Tuning an antibody against a CheY-like protein

Target, a CheY-like chemotaxis protein from Thermonema (possibly one domain of it): MSSFPLYCLIDDDEISNLISATIIQKVTNAQVVTFTRASEALEYLQHTERLPDAIFLDINMPEMNGWEFLEALETLPDAIKDMLQIYMLSSSIDIEDQRKAETYKRVKGYIAKPLSPDKMMTTVASS

Starting antibody Fv: VH: DVQLQESGPGLVKPSQSLSLTCTVTGYSIASAYAWNWIRQFPGNELEWMGYIISETRKEYNPSLKSRISITRDTSKNQFFLQLNPVTTEDTATYYCAREDDTYLVLEYWGQGTLVTVSA VL: DIKMTQSPSLMSASPGEKVTMTCSASSSGNYAYWYQQKPRSSPKPWIYLNSNLASGVPARFSGSGSGTSYSLTISSMEAEDAATYYCQQLVATIVTFGAGTKLEIK

Here is the predicted structure of the unmutated complex.
Amino acid sequence: MSSFPLYCLIDDDEISNLISATIIQKVTNAQVVTFTRASEALEYLQHTERLPDAIFLDINMPEMNGWEFLEALETLPDAIKDMLQIYMLSSSIDIEDQRKAETYKRVKGYIAKPLSPDKMMTTVASS
Amino acid sequence: DVQLQESGPGLVKPSQSLSLTCTVTGYSIASAYAWNWIRQFPGNELEWMGYIISETRKEYNPSLKSRISITRDTSKNQFFLQLNPVTTEDTATYYCAREDDTYLVLEYWGQGTLVTVSA
Amino acid sequence: DIKMTQSPSLMSASPGEKVTMTCSASSSGNYAYWYQQKPRSSPKPWIYLNSNLASGVPARFSGSGSGTSYSLTISSMEAEDAATYYCQQLVATIVTFGAGTKLEIK
Repeated sequence: MSSFPLYCLIDDDEISNLISATIIQKVTNAQVVTFTRASEALEYLQHTERLPDAIFLDINMPEMNGWEFLEALETLPDAIKDMLQIYMLSSSIDIEDQRKAETYKRVKGYIAKPLSPDKMMTTVASS
Repeated sequence: DVQLQESGPGLVKPSQSLSLTCTVTGYSIASAYAWNWIRQFPGNELEWMGYIISETRKEYNPSLKSRISITRDTSKNQFFLQLNPVTTEDTATYYCAREDDTYLVLEYWGQGTLVTVSA
Repeated sequence: DIKMTQSPSLMSASPGEKVTMTCSASSSGNYAYWYQQKPRSSPKPWIYLNSNLASGVPARFSGSGSGTSYSLTISSMEAEDAATYYCQQLVATIVTFGAGTKLEIK
């Protein structure tokens, strides 16, 4: 029997994190960890005993935005960064943001906010 | 327009089973929405009973877990509540409701059906 | 056990009066939902995610809250606002309602 999935949400909007975590829990049996600051998520990834199976990452955040987080991930040990799967979860519908996301090897998809059960099920089926 | 309508017997005897149907029109219940049962007691207290999204994704109020079953029939566009066994404390108005899949508010409610549990 | 405590259980307000009712949760969810119910009607969504008004809700209504404390405010009471208001929290997958605040017009 495999362990339950672990997903990580990074979004400066605490309510958005809680709603997305609820949707994930409704459609999966996953555990969810949330961060409202990208820097705290980065520190978590460096010290956790168990890496998340996927990260859902917002773009527009103060201090360290989603792009800066992706760049910072590349400075981590290969054992950490090679295990991460990233999905952008953003309110941006800008095609340039979608194209930029595609340039990052670890980014597996771009999900427009709001997250929904259908979008989450599509994400789970593809992984 | 999404519409929900509760139906079932209005009178049930203690120790028997309560069975209710929610008939949905204007939208397919096969879509990934949470389809809920909520009841309102004579003192106006609301209690969420549970939801169904699909046959493998359901959630029940822990207080009812041993007595409740929620199922659906997508070919009839209906979902169902079974509560077994019942007592007089299960006398309530029973609502079905659809949760919005974006903000998770209970957006559409049926009119409600009164079920009296009495000997 | 997740519990929502609404206060007061019953209140009255004159037309034009500011009304505030509160809801406290035993578990932090950081957001709440509010429903309005009039006699012989089903509850209607009123406020979602603390502060967003549902469709058709008058602008005199507002909501706020954080942590475990939430409020619904009517800036100027109107007769049509007399109803029972329920708060609701969703923690993980479990839905919990408050006992309601019945608001009457003086």

The site is a helical face of the target. It includes a hydrophobic patch (I15, L18, I19, I23, V27), the polar E14, T22, Q25 and K26, and a neighbouring stretch from P114 to M121. Numbering runs sequentially along each chain, not by an antibody scheme.

All structures and binding outcomes here are computed, and none has been tested experimentally. Each variant is built on and compared with the best design so far, called the reference.

1. Q: What does heavy-chain A32V + light-chain T93I do?

A: Predicted affinity rises, and this becomes the reference. In CDR-H1, valine keeps alanine's contact with target P117 and also reaches M121, plausibly adding hydrophobic packing. In CDR-L3, isoleucine stays against target K26 but gives up Q25, while light-chain N30 stops packing against target E14. The two substitutions arrive together, so neither can claim the gain alone.

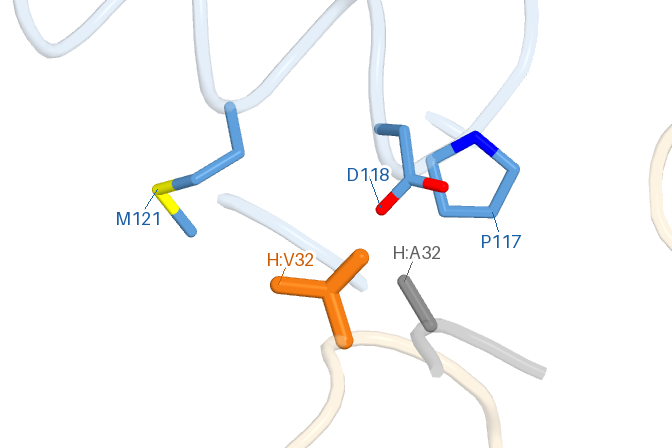
Heavy-chain A32V beside target P117, D118 and M121, with the old side chain gray, the new one orange and target residues blue. In every panel, a dashed line is a polar contact in that particular model; a bond that most other predictions lack is treated as absent in the text.

2. Q: How does light-chain L90T, in CDR-L3, fare?

A: It ranks about the same, and the reference stays. Leucine and the smaller, polar threonine both only graze target T22. The backbone hydrogen bond from light-chain A92 to that residue disappears, at no evident net cost.

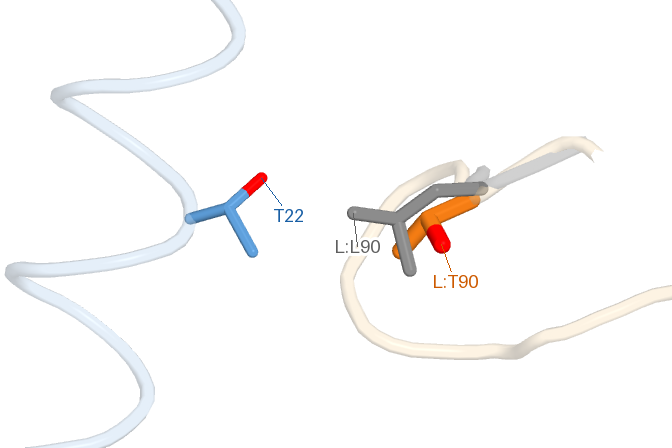
Light-chain L90T with target T22.

3. Q: What about light-chain N30G + Y31W, in CDR-L1?

A: Predicted affinity falls, so the pair is dropped. Glycine loses asparagine's faint contact with target L18. At position 31, tyrosine lies against target L18 and I19, whereas tryptophan meets I15 and L18. Losing I19 may hurt, but so may the flexibility glycine brings to the loop.

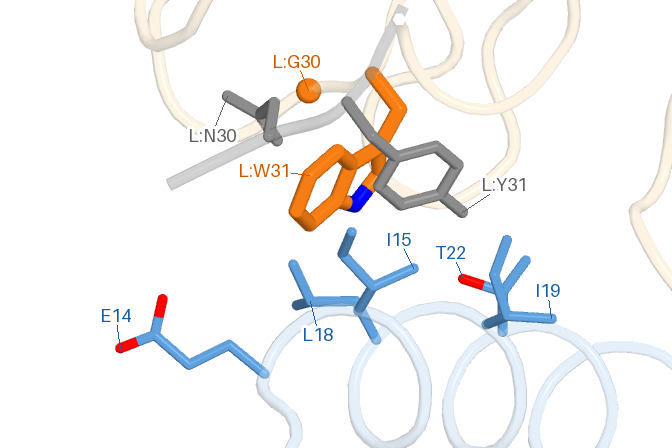
Light-chain N30G + Y31W with target E14, I15, L18, I19 and T22.

4. Q: What happens with heavy-chain L104P + light-chain A92P?

A: The variant ranks far worse and is discarded. No reliable binding pose emerges. In the reference, the CDR-H3 leucine nestles against target I19, T22 and I23, and the CDR-L3 alanine hydrogen-bonds to T22 through its backbone. Proline restricts the backbone and lacks an amide hydrogen, so either substitution could disrupt its loop.

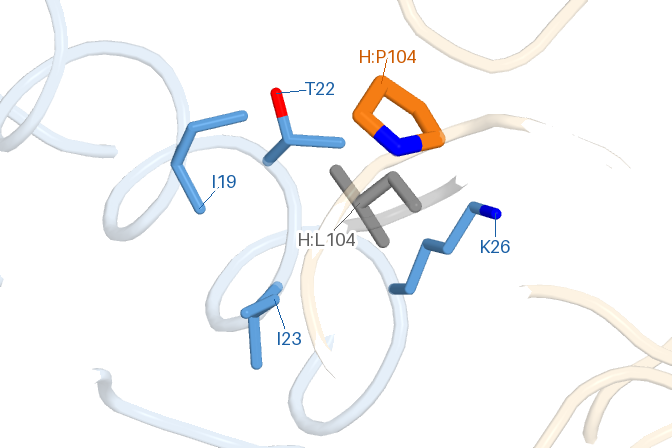
Heavy-chain L104P with target I19, T22, I23 and K26.

5. Q: What does light-chain Y31L do?

A: It ranks better and takes over as the reference. Leucine keeps tyrosine's contacts with target L18 and I19 and adds I15. A compact, branched side chain seems to fit among these three aliphatic residues better than a flat ring does.

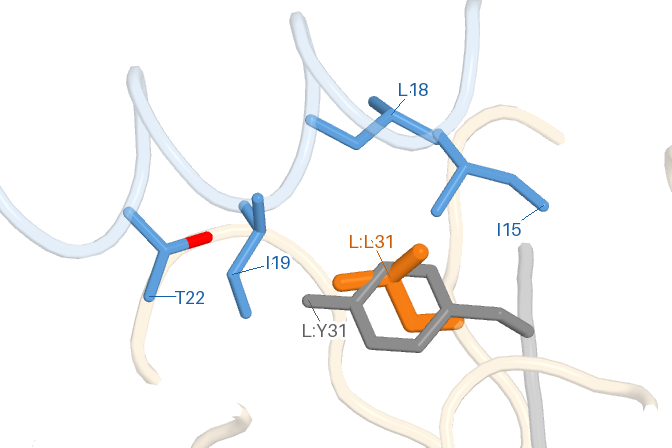
Light-chain Y31L with target I15, L18, I19 and T22.

6. Q: How does heavy-chain Y103T + light-chain G29K compare?

A: Predicted affinity rises, and both substitutions are carried forward. In CDR-L1, glycine only brushes target L18, but the long, positive lysine forms a salt bridge with target E14. In CDR-H3, position 103 skims target I19 before and after. Elsewhere, heavy-chain T102 picks up target S116, and light-chain L49 lets go of target I15. The salt bridge is an appealing explanation, though the lysine is never tested alone.

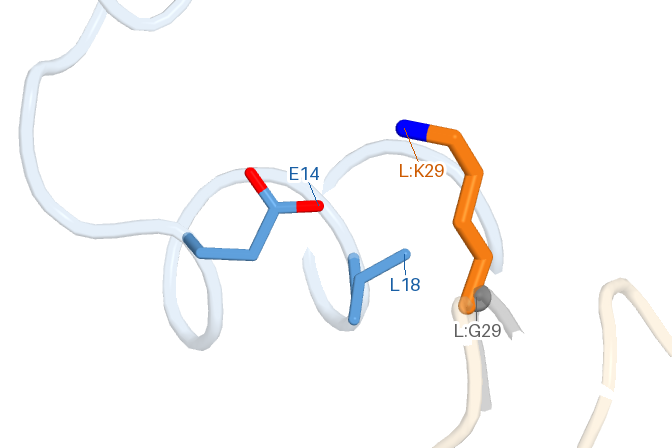
Light-chain G29K with target E14 and L18.

7. Q: What comes of heavy-chain E99D + light-chain L90W?

A: This pair ranks worse and is not kept. In CDR-H3, aspartate preserves glutamate's salt bridge to target K26. Tryptophan turns a marginal touch on target T22 into packing against T22 and K26. The contacts alone don't explain the decline, though a shorter acid or a bulky ring could strain the arrangement around that lysine.

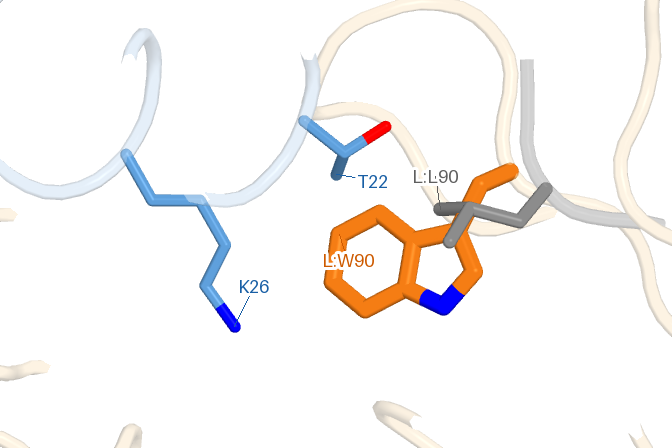
Light-chain L90W with target T22 and K26.

8. Q: What does light-chain L31Y do in the current reference?

A: Predicted affinity falls, so leucine stays. The restored tyrosine packs only against target L18, giving up I15 and I19. This mirrors variant 5 and supports the idea that leucine's value lies in reaching all three.

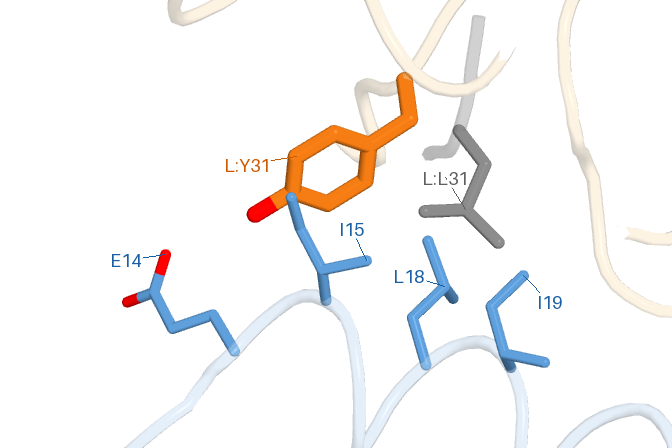
Light-chain L31Y with target E14, I15, L18 and I19.

9. Q: And light-chain L49H + L90I?

A: The variant ranks worse, leaving the reference in place. In CDR-L2, histidine retains leucine's contact with target I19 and adds I15. Isoleucine at 90 still just grazes target T22. A polar ring may be a poor partner for two isoleucines despite the added contact, but the effects of the two substitutions cannot be separated.

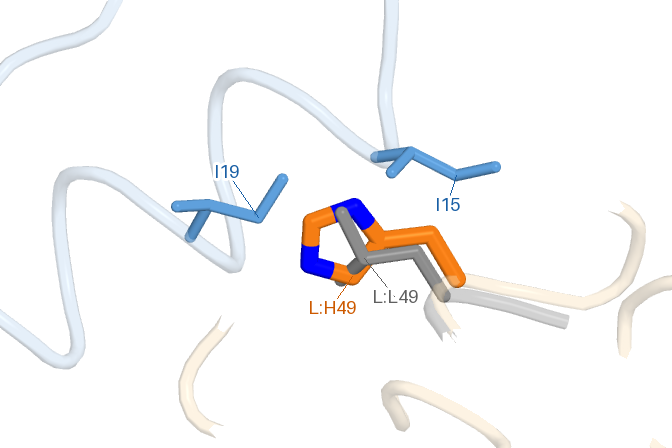
Light-chain L49H with target I15 and I19.

10. Q: What is the effect of heavy-chain R57N + light-chain A92S?

A: Predicted affinity holds about level, and neither is adopted. In CDR-H2, arginine's packing on target V27 gives way to hydrogen bonds from asparagine to the backbone of target K26 and V27. Serine keeps the backbone hydrogen bond to target T22 and adds a bond to Q25. The new bonds may merely offset lost packing and lost interactions with water.

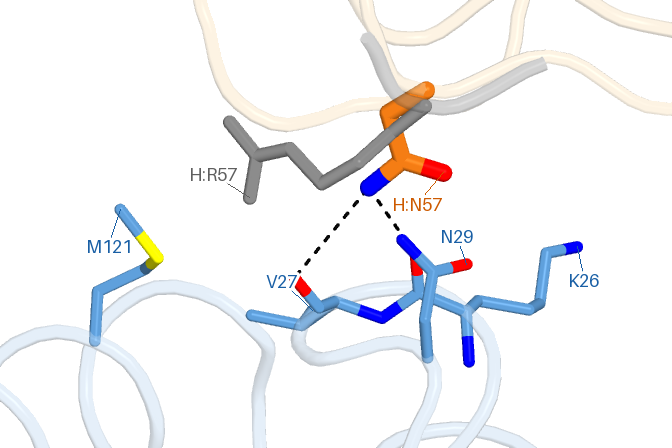
Heavy-chain R57N with target K26, V27, N29 and M121.

11. Q: How does light-chain N30S + A92S fare?

A: The ranking hardly moves, so the reference stands. Serine at 30 brushes target L18 as lightly as asparagine does. Serine at 92 again bonds to both target T22 and Q25, with no visible benefit to the pair.

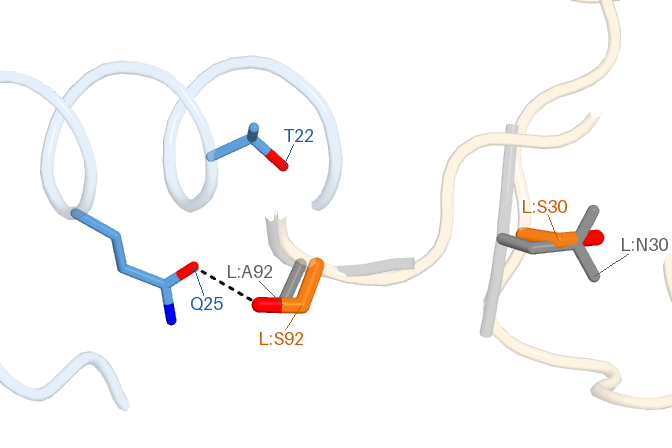
Light-chain N30S + A92S with target T22 and Q25.

12. Q: What does light-chain A92S do alone?

A: It ranks about the same, and alanine stays. The backbone bond to target T22 persists and the bond to Q25 appears once more. A hydrogen bond often gains little when both partners could bond to water instead, which may be the case here.

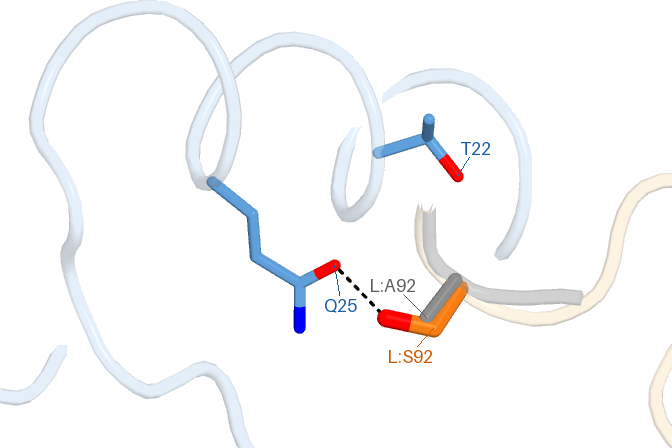
Light-chain A92S with target T22 and Q25.

13. Q: What happens with heavy-chain E99L + light-chain Y33L?

A: Predicted affinity falls sharply, and the pair is rejected. The model cannot place the antibody with confidence. Leucine at 99 cannot make glutamate's salt bridge to target K26, a likely contributor. The CDR-L1 tyrosine has only a slight contact with target I19, but it might support the surrounding loops, so it remains a suspect too.

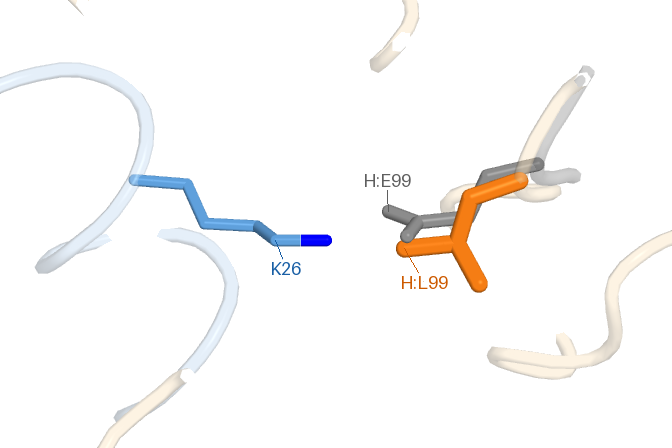
Heavy-chain E99L with target K26, the variant overlaid on the reference pose.

14. Q: What does light-chain N30S do alone?

A: Predicted affinity is essentially unchanged, and so is the reference. Both small polar side chains make only glancing contact with target L18. Together with variant 11, this suggests the asparagine side chain contributes little.

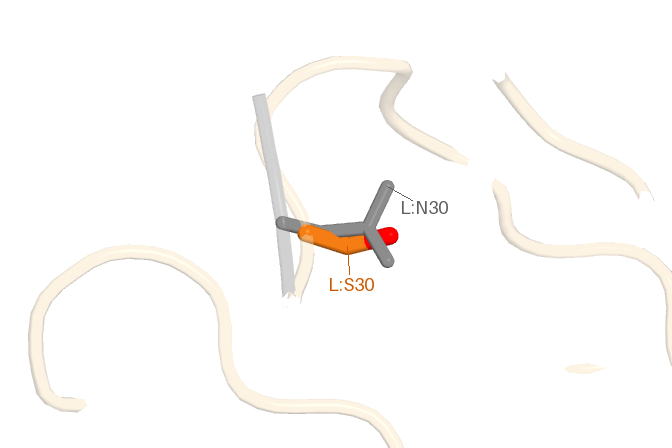
Light-chain N30S, with no target residue near enough to draw.

15. Q: What about light-chain A32F + I93T?

A: The variant ranks about level and is not adopted. Neither alanine nor phenylalanine at this CDR-L1 position makes a lasting contact with the target. Threonine at 93 rests against target K26 just as isoleucine does. That hints that variant 1 owes more to its heavy-chain valine, although the phenylalanine clouds the comparison.

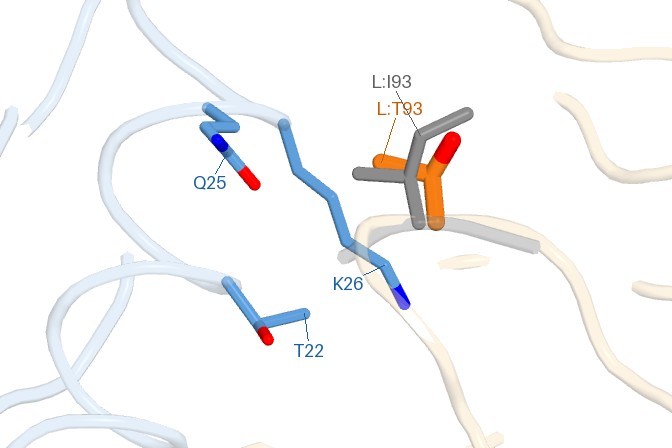
Light-chain I93T with target T22, Q25 and K26.

16. Q: How does light-chain L31W compare?

A: It ranks worse, and leucine is retained. Tryptophan holds on to target L18 but loses I15 and I19, as tyrosine does in variant 8. Despite their size, neither aromatic residue covers all three in any variant, so shape appears to matter more than bulk.

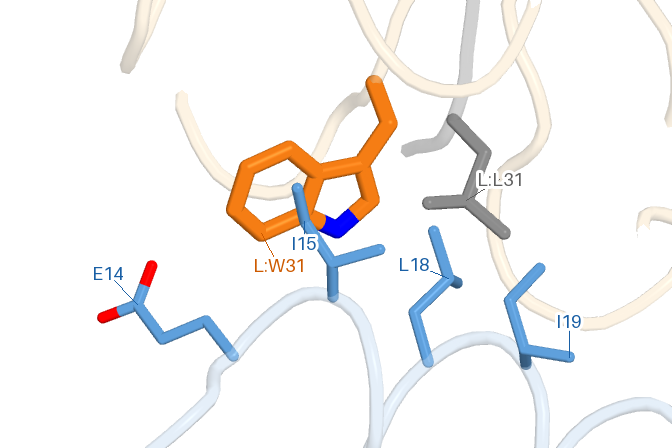
Light-chain L31W with target E14, I15, L18 and I19.

17. Q: What does heavy-chain L104I + light-chain Y33S do?

A: Predicted affinity falls, and the reference is kept. Isoleucine branches closer to the backbone than leucine, and it keeps target I19 and T22 but misses I23. Serine loses tyrosine's slight touch on target I19. Heavy-chain V32 regains a contact with target M121 that had lapsed, evidently without compensating. Either substitution could account for the drop.

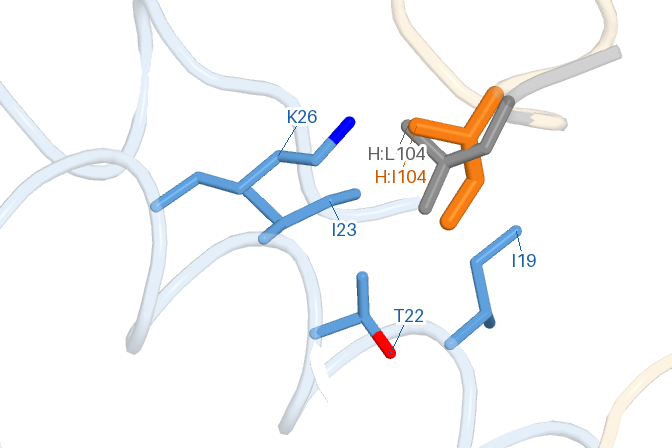
Heavy-chain L104I with target I19, T22, I23 and K26.

The best design overall is variant 6, which carries heavy-chain A32V + Y103T and light-chain G29K + Y31L + T93I. It ranks far better than the start, and its interface is predicted with confidence.

Final sequence: VH: DVQLQESGPGLVKPSQSLSLTCTVTGYSIASVYAWNWIRQFPGNELEWMGYIISETRKEYNPSLKSRISITRDTSKNQFFLQLNPVTTEDTATYYCAREDDTTLVLEYWGQGTLVTVSA VL: DIKMTQSPSLMSASPGEKVTMTCSASSSKNLAYWYQQKPRSSPKPWIYLNSNLASGVPARFSGSGSGTSYSLTISSMEAEDAATYYCQQLVAIIVTFGAGTKLEIK

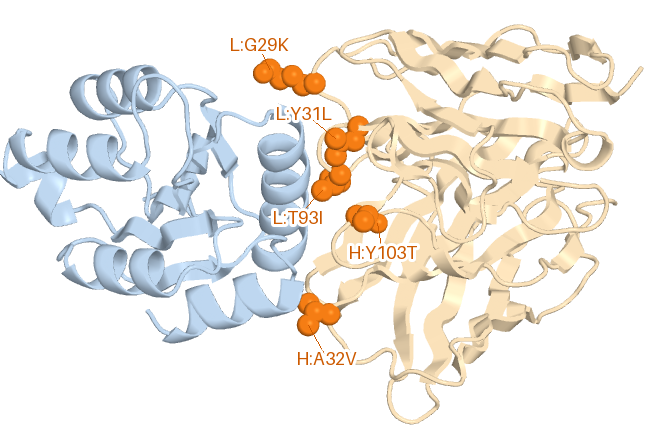
The final complex, with the target pale blue, the antibody pale orange and side chains that differ from the start as orange spheres.

So what does this target want? The predictions favor aliphatic side chains on its hydrophobic patch. The clearest case is leucine at light-chain 31, spanning target I15, L18 and I19. The best design also has leucine at heavy-chain 104, against target I19, T22 and I23, and at light-chain 49, against target I19. Heavy-chain V32, D101 and T102 cover the target's P114 to P117 stretch.

The favored design pairs charges on either side of the patch: light-chain K29 with target E14, and heavy-chain E99 with target K26. Heavy-chain Y51 and I53 and light-chain I93 also pack around K26. Light-chain 30 and 92 accept serine, but extra hydrogen bonds to target Q25 bring no predicted gain.

Above all, the predictions argue against aromatic rings at light-chain 31. On the less direct evidence of paired substitutions, they also discourage proline at heavy-chain 104 or light-chain 92, tryptophan at light-chain 90, histidine at light-chain 49, and replacing heavy-chain E99, heavy-chain L104 or light-chain Y33.